Scientist: How does a binder grip a site made of loops, where greasy leucine, valine and isoleucine side chains lie among small polar residues, a few charges and exposed backbone? Our target is a pentapeptide repeat-containing protein from an unclassified Microcoleus, and our binder is a nanobody.

The target is: MSTLTLASTDLSGSVLIGARISNSNFRKANLTNTNLDGADLRFSDLRDANLSNANLRNANMDGASLDRASMAGTTMSDGRKNQ

The starting nanobody is: QVQLVESGGGLVQAGGSLRLSCAASGRTFSINAMGWFRQAPGKEREFVAAIIRSSGSTYYADSVKGRFTISRDNAKNTVYLQMNSLKPEDTAVYYCAAGLIFNPTRPEKFYDYWGQGTQVTVSS

Predicted complex (target, then binder):
């Protein structure tokens, strides 16, 4: 219900471990250095978001939109670190 | 649509212990972070401790590290604050808070739900 409140939001450094955030709007959000381990991000809009150095290990990204997201140093859902 | 009810406050002598409880009810699936804040008379509300319900990860203010322990019982939708080695400066109203997101540098920022508070008074 509050998906618009997260677009362009500065969430840097936040802890969202295991958070249920499917179908959510993170467009242009600052998600740098966030811990999203095990988060449910299914069908979420991450276009233009900054995920640099975020931890997405075990996150469910099915159907998520990542166009133009920044992902330098991001730990991907399978545990591999993006360069 | 989440209600938080604190209990366990009271009067205790310095050096003593107290355990606070915070029970969550309602749409608790929308909560991931729960924590405790406190407010002494004439002071701003300050962060005390937080726990991530999904992982058990814990965070503490420097002033309480080593003395306070936050824990959870997810089956009861309840978090606890065990307060040991209490000092008069721990005297405050203690508030439970809950939300989806925890931010360690701005710990109040993303909590959506707050309890009514429970008084803790530590006498010398």
């Amino acid at each position: 219900m509050s998906t618009l409140t997260l677009a362009s939001t500065d969430l840097s450094g936040s802890v969202l471990i295991g958070a249920r955030i499917s179908n959510s709007n993170f467009r242009k959000a600052n998600l740098t250095n966030t811990n999203l381990d095990g988060a449910d991000l299914r069908f979420s809009d991450l276009r233009d978001a900054n995920l640099s150095n975020a931890n997405l290990r075990n996150a469910n990204m099915d159907g998520a939109s990542l166009d133009r997201a920044s992902m330098a140093g991001t730990t991907m859902s399978d545990g591999r670190k993006n360069q | 649509q989440v209600q938080l009810v604190e209990s366990g406050g009271g009067l205790v002598q310095a050096g003593g212990s107290l355990r606070l409880s915070c029970a969550a009810s309602g749409r608790t699936f929308s909560i991931n972070a729960m924590g405790w804040f406190r407010q002494a008379p004439g002071k701003e509300r300050e962060f005390v401790a937080a726990i991530i319900r999904s992982s058990g990860s814990t965070y503490y203010a420097d002033s309480v590290k080593g003395r306070f322990t936050i824990s959870r019982d997810n089956a009861k939708n309840t978090v606890y604050l065990q307060m040991n080695s209490l000092k008069p400066e721990d005297t405050a109203v203690y508030y439970c808070a809950a939300g989806l997101i925890f931010n360690p540098t701005r710990p109040e920022k993303f909590y959506d739900y707050w309890g009514q508070g429970t008084q803790v008074t530590v006498s010398s």

Colleague: Every structure and binding outcome here is computed, and none is measured. Numbering runs sequentially along each chain, without an antibody scheme. Initially, the binder's Asn32 in CDR1 and Ser54 in CDR2 hydrogen-bond to the backbone of target Ile17, and its Ile52 rests against target Val15. CDR3 lies along the target from Thr9 to Leu16.

Scientist: In CDR3, Pro104 also rests on target Val15. Does p.Pro104Ala help or hurt?

Colleague: It hurts predicted binding badly. Alanine keeps no lasting contact with the target. Proline's ring probably both covers the valine and stiffens the loop.

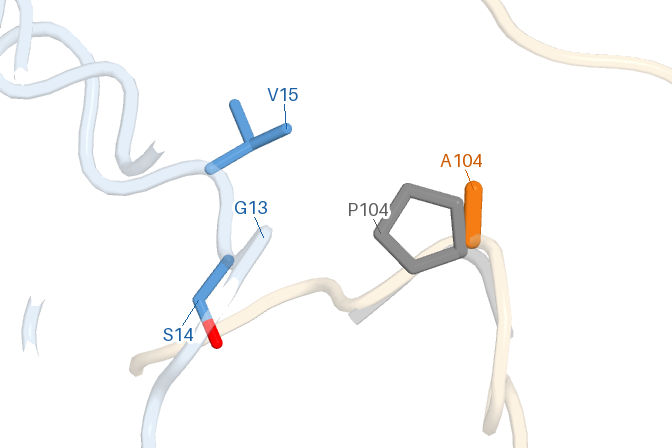
The p.Pro104Ala site beside target Gly13, Ser14 and Val15, with the old side chain gray, the new one orange and target residues blue. Dashes in these pictures mark polar contacts in a single prediction; the description keeps to bonds found in a majority of the models.

Scientist: Ser55 in CDR2 grazes target Ile17. Does the p.Ser55Asp variant hold on more tightly?

Colleague: Seemingly yes, by the prediction, and it becomes the current lead. Asp55 settles against Ile17, and that fuller contact may contribute.

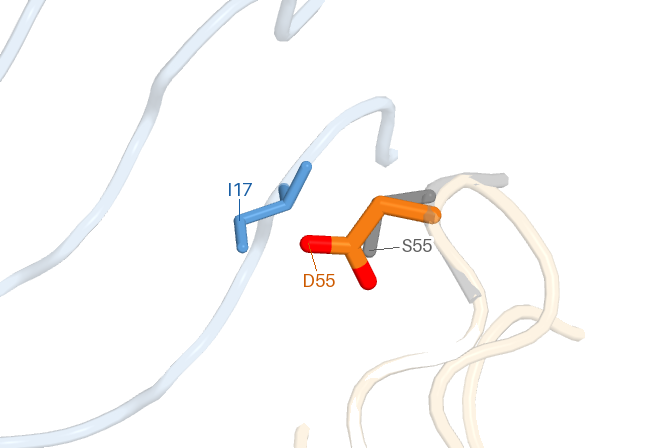
The p.Ser55Asp substitution beside target Ile17.

Scientist: With Asp55 now against target Ile17, is complex formation favoured or disfavoured by p.Asp55Thr?

Colleague: Strongly disfavoured, as modelled. Threonine still meets Ile17, although binder Phe110 loses target Thr9. Touching Ile17 is evidently insufficient. Aspartate's charge or unbranched beta carbon may matter, but the local contacts don't settle it.

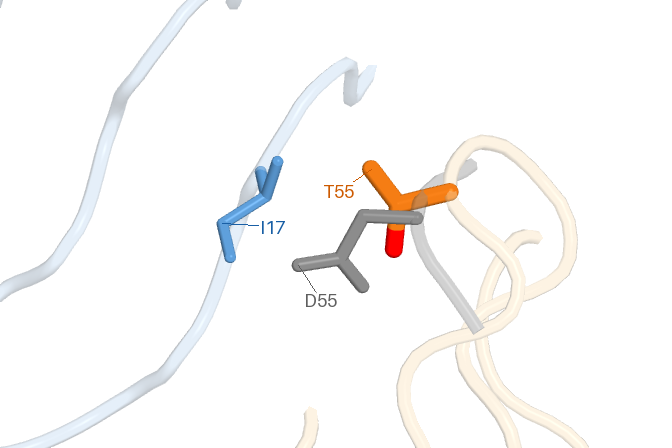
The p.Asp55Thr substitution beside target Ile17.

Scientist: Back to the binder's proline on target Val15. Is p.Pro104Trp an improvement or a regression over the current lead?

Colleague: A large regression in predicted binding. Trp104 finds no stable contact, even though binder Leu100 gains target Ala19 and Ile21, and binder Phe102 gains packing against Val15. Hydrophobic bulk apparently cannot replace proline's compact ring.

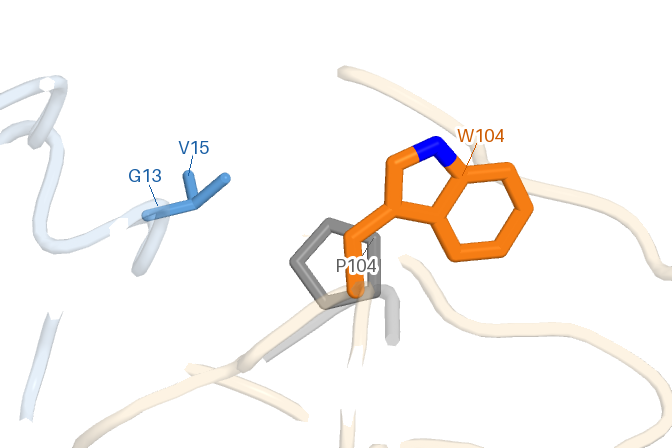
The p.Pro104Trp substitution near target Gly13 and Val15.

Scientist: Arg53 in CDR2 has no persistent target contact. Does p.Arg53Trp make the binder stickier?

Colleague: No, it is predicted to be about equally sticky, so arginine stays. Tryptophan doesn't engage the target either, which probably explains the indifference.

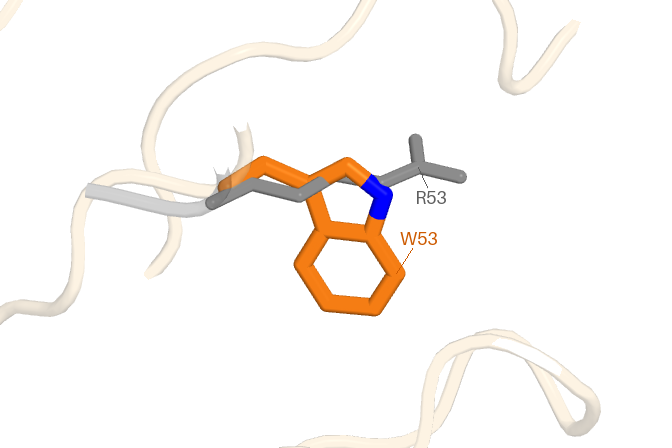
The p.Arg53Trp substitution, with no target residue near enough to draw.

Scientist: The next step pairs p.Phe29Tyr in CDR1 with p.Tyr111Leu in CDR3. Phe29 leans on target Arg20, while Tyr111 has no regular partner on the target. How does predicted affinity change?

Colleague: Predicted affinity rises, and both substitutions join the current lead. Tyr29 touches target Met1 as well as Arg20, while Leu111 stays out of contact. This step alone cannot say which is responsible.

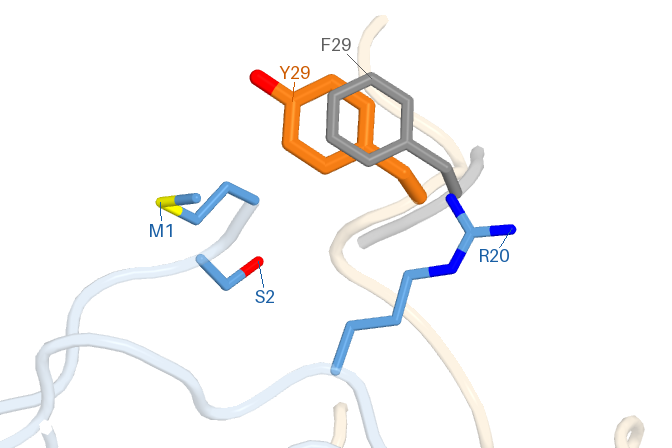
The p.Phe29Tyr substitution near target Met1, Ser2 and Arg20.

Scientist: Phe110 in CDR3 covers target Thr9 and Leu11. Does p.Phe110Ile help or hurt?

Colleague: It hurts computed binding severely. Isoleucine only brushes target Leu11 and Ser14. Binder Arg106 loses its hydrogen bond to the backbone of target Asp10, although binder Leu100 gains target Ile21. The broad aromatic ring probably spans a patch that a shorter, branched chain cannot.

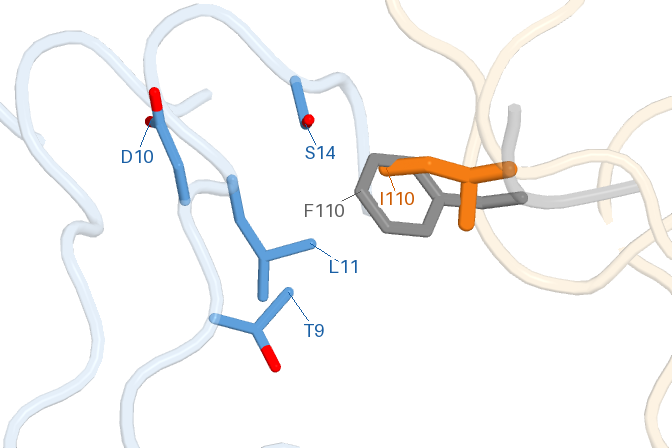
The p.Phe110Ile substitution among target Thr9, Asp10, Leu11 and Ser14.

Scientist: Also in CDR3, Leu100 contacts target Leu4, and Phe102 shares a backbone-to-backbone hydrogen bond with target Val15. Does a variant with p.Leu100Asp and p.Phe102Ser hold on more tightly?

Colleague: Seemingly not; its predicted grip loosens drastically, and the binder can no longer be placed reliably on the target. A carboxylate beside leucine could be costly, and serine could unsettle the backbone pairing, but the two effects aren't separated.

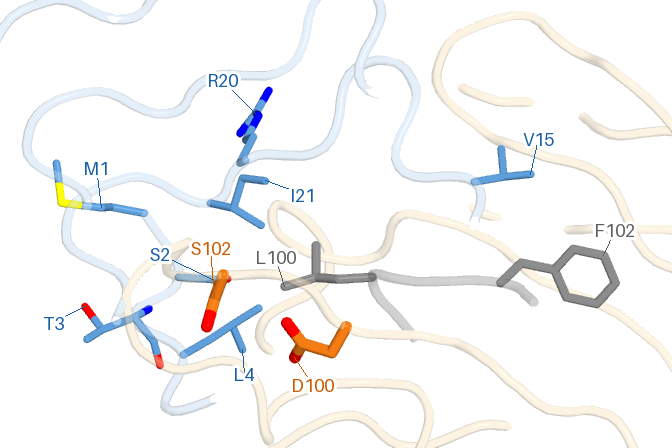
The p.Leu100Asp and p.Phe102Ser variant laid onto the earlier design's pose, near target Leu4, Val15, Arg20 and Ile21.

Scientist: Binder Tyr29 touches target Met1 and Arg20. Asn103 in CDR3 hydrogen-bonds to the target's Ser12 backbone and to Ser14, which it also nestles against. Do p.Tyr29Val and p.Asn103Gly together favour or disfavour complex formation?

Colleague: They heavily disfavour it in the prediction, leaving no trustworthy bound arrangement. Glycine removes the hydrogen-bonding amide and adds flexibility, which is a plausible cause, though valine may contribute.

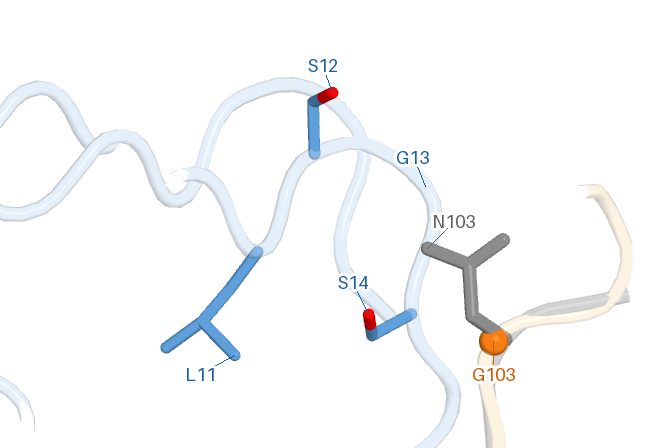
The p.Asn103Gly substitution beside target Leu11, Ser12, Gly13 and Ser14.

Scientist: Take p.Asn103Gln alone, lengthening the side chain that bonds to target Ser12 and Ser14. Improvement or regression?

Colleague: A regression in modelled binding. Glutamine bonds to the backbone of target Asp10 and Ser12 but gives up Ser14. Its extra methylene probably carries the amide past its best position.

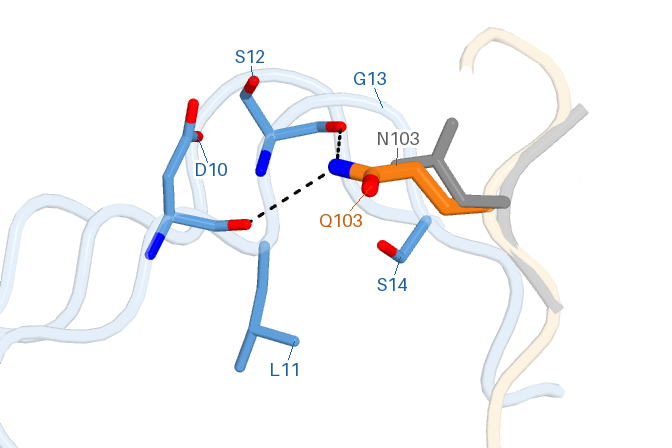
The p.Asn103Gln substitution along target Asp10 through Ser14.

Scientist: Binder Tyr29 still lies against target Met1 and Arg20. Does reverting it with p.Tyr29Phe make the binder stickier?

Colleague: No, about equally sticky as computed, so tyrosine stays. Phenylalanine merely skims Arg20. The hydroxyl therefore seems dispensable, which points to p.Tyr111Leu as the source of the earlier gain, though no direct contact explains that.

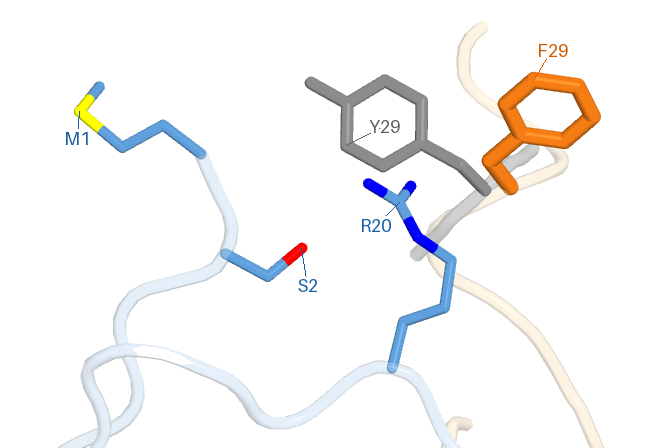
The p.Tyr29Phe substitution near target Met1, Ser2 and Arg20.

Scientist: What happens to predicted affinity when p.Pro104Leu replaces the ring resting on target Val15?

Colleague: Predicted affinity falls, though less steeply than with alanine or tryptophan. Leucine keeps the Val15 contact, perhaps softening the loss. Binder Leu100 gains target Ile21, but binder Arg106 loses its bond to the target's Asp10 backbone. Proline's constraint on the loop probably matters alongside its packing.

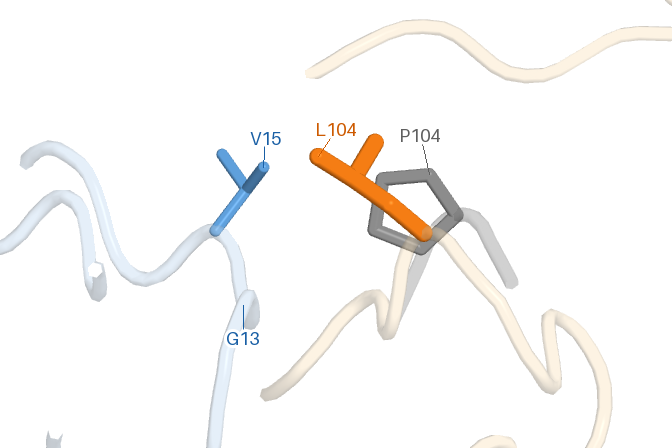
The p.Pro104Leu substitution near target Gly13 and Val15.

Scientist: Arg106 in CDR3 makes both that hydrogen bond and a salt bridge with target Asp10. Does p.Arg106Tyr help or hurt?

Colleague: Neither, in the prediction, and arginine is retained. Tyrosine makes no sustained contact, but binder Lys109 now bonds to the Asp10 backbone, possibly compensating.

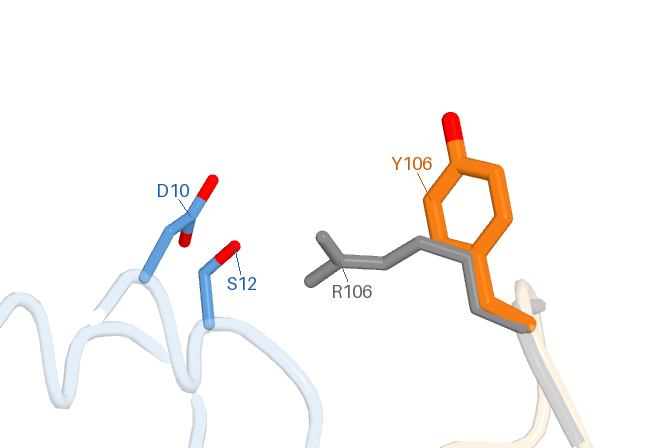
The p.Arg106Tyr substitution near target Asp10 and Ser12.

Scientist: Ile101 in CDR3 sits against target Leu11 and Leu16. Does the p.Ile101Phe variant hold on more tightly?

Colleague: Seemingly not; its modelled grip loosens. Phenylalanine keeps both leucines and adds target Leu6. Binder Tyr29 gains a backbone hydrogen bond to target Arg20, while binder Arg53 bonds to the backbone of target Gly18 but also approaches Arg20's positive charge. Repulsion or a poorer fit among the leucines may outweigh the added contacts.

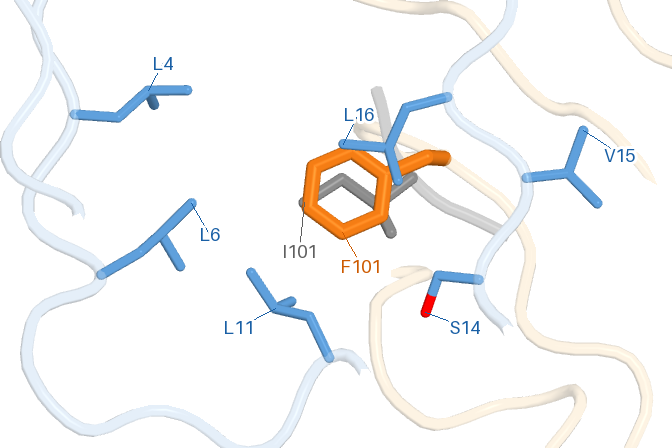
The p.Ile101Phe substitution among target Leu4, Leu6, Leu11 and Leu16.

Scientist: Binder Asp55 meets target Ile17, and Ile101 has target Leu11 and Leu16. Is complex formation favoured or disfavoured by p.Asp55Arg with p.Ile101Leu?

Colleague: Disfavoured, as computed. Arg55 keeps Ile17 and forms a salt bridge with target Asp37, while Leu101 keeps Leu16 but trades Leu11 for target Ser14. The binder's Tyr29 backbone bonds to target Arg20, and its Leu100 reaches target Ile21. Either the charge reversal or the lost leucine contact could be the cost.

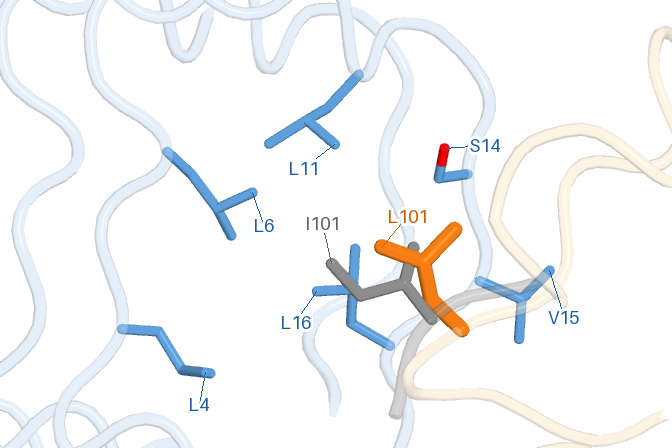
The p.Ile101Leu substitution near target Leu11, Ser14 and Leu16.

Scientist: Does p.Tyr29Ser, removing the ring that touches target Met1 and Arg20, make the binder stickier?

Colleague: No, it is expected to be about as sticky, and the current lead stands. Serine still contacts Arg20, so neither the ring nor the Met1 contact seems essential.

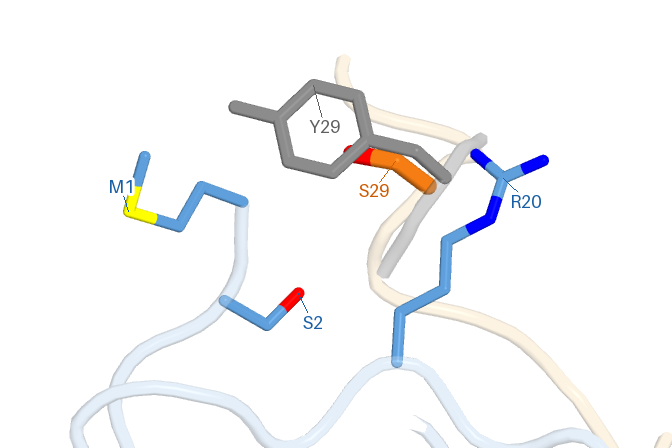
The p.Tyr29Ser substitution near target Met1, Ser2 and Arg20.

Scientist: Next door in CDR1, Ser30 just grazes target Ser2. Describe the change in predicted affinity from p.Ser30Gly.

Colleague: Predicted affinity holds steady, so serine stays. Glycine drops a contact that was probably worth little. Binder Tyr29 gains its backbone bond to target Arg20, and binder Leu100 picks up target Ile21, without net benefit.

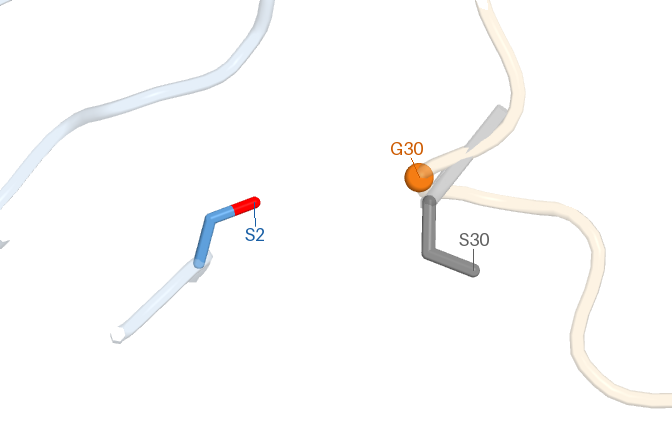
The p.Ser30Gly substitution beside target Ser2.

Scientist: Tyr59 in CDR2 lightly touches target Val15. Does p.Tyr59Phe help or hurt?

Colleague: Neither, as modelled, and it isn't kept. Phenylalanine makes the same glancing contact, suggesting the hydroxyl adds little.

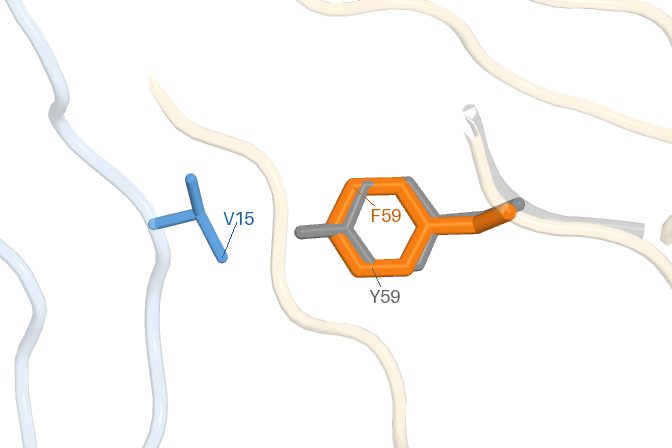
The p.Tyr59Phe substitution beside target Val15.

Scientist: Binder Leu100 rests on target Leu4. Is p.Leu100Met an improvement or a regression?

Colleague: An improvement in predicted binding, making this the current lead. Methionine keeps Leu4 and also reaches target Ala19 and Arg20. Its longer, flexible chain probably bridges these two stretches of the target better than branched leucine.

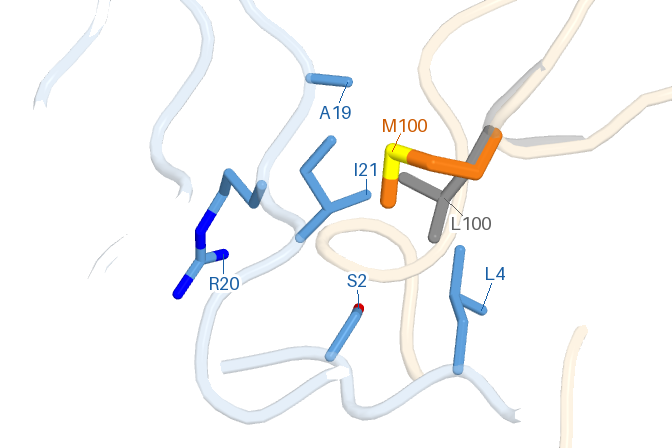
The p.Leu100Met substitution among target Leu4, Ala19, Arg20 and Ile21.

Scientist: Which design comes out best overall?

Colleague: The one carrying p.Phe29Tyr, p.Ser55Asp, p.Leu100Met and p.Tyr111Leu. It is predicted to bind far better than the start, with a confidently modelled interface.

Its sequence is: QVQLVESGGGLVQAGGSLRLSCAASGRTYSINAMGWFRQAPGKEREFVAAIIRSDGSTYYADSVKGRFTISRDNAKNTVYLQMNSLKPEDTAVYYCAAGMIFNPTRPEKFLDYWGQGTQVTVSS

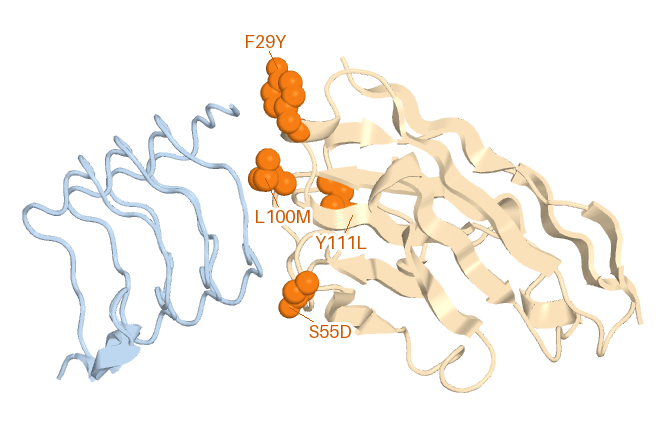
The whole final complex, with the target pale blue, the binder pale orange and side chains that differ from the start as orange spheres.

Scientist: So what does this target want from a binder?

Colleague: The predictions favour closely fitted nonpolar side chains supported by hydrogen bonds to the target's backbone. In CDR3, that means flexible Met100 spanning target Leu4, Ala19 and Arg20, branched Ile101 on target Leu11 and Leu16, rigid Pro104 on target Val15, and aromatic Phe110 over target Thr9 and Leu11. The short amide of binder Asn103 suits target Ser12 and Ser14. The binder's Asn32, Ser54 and Phe102 keep their bonds to the target backbone, though none is varied alone.

The predictions also favour binder Asp55 beside target Ile17, and apparently Leu111, for unclear reasons. Binder positions 29, 30, 53, 59 and 106 tolerate the single substitutions tried. What the predictions discourage is replacing Pro104, shrinking Phe110, lengthening Asn103, enlarging Ile101, putting threonine at 55, or making 100 and 102 polar together. At this site, fit appears to matter more than simply adding contacts.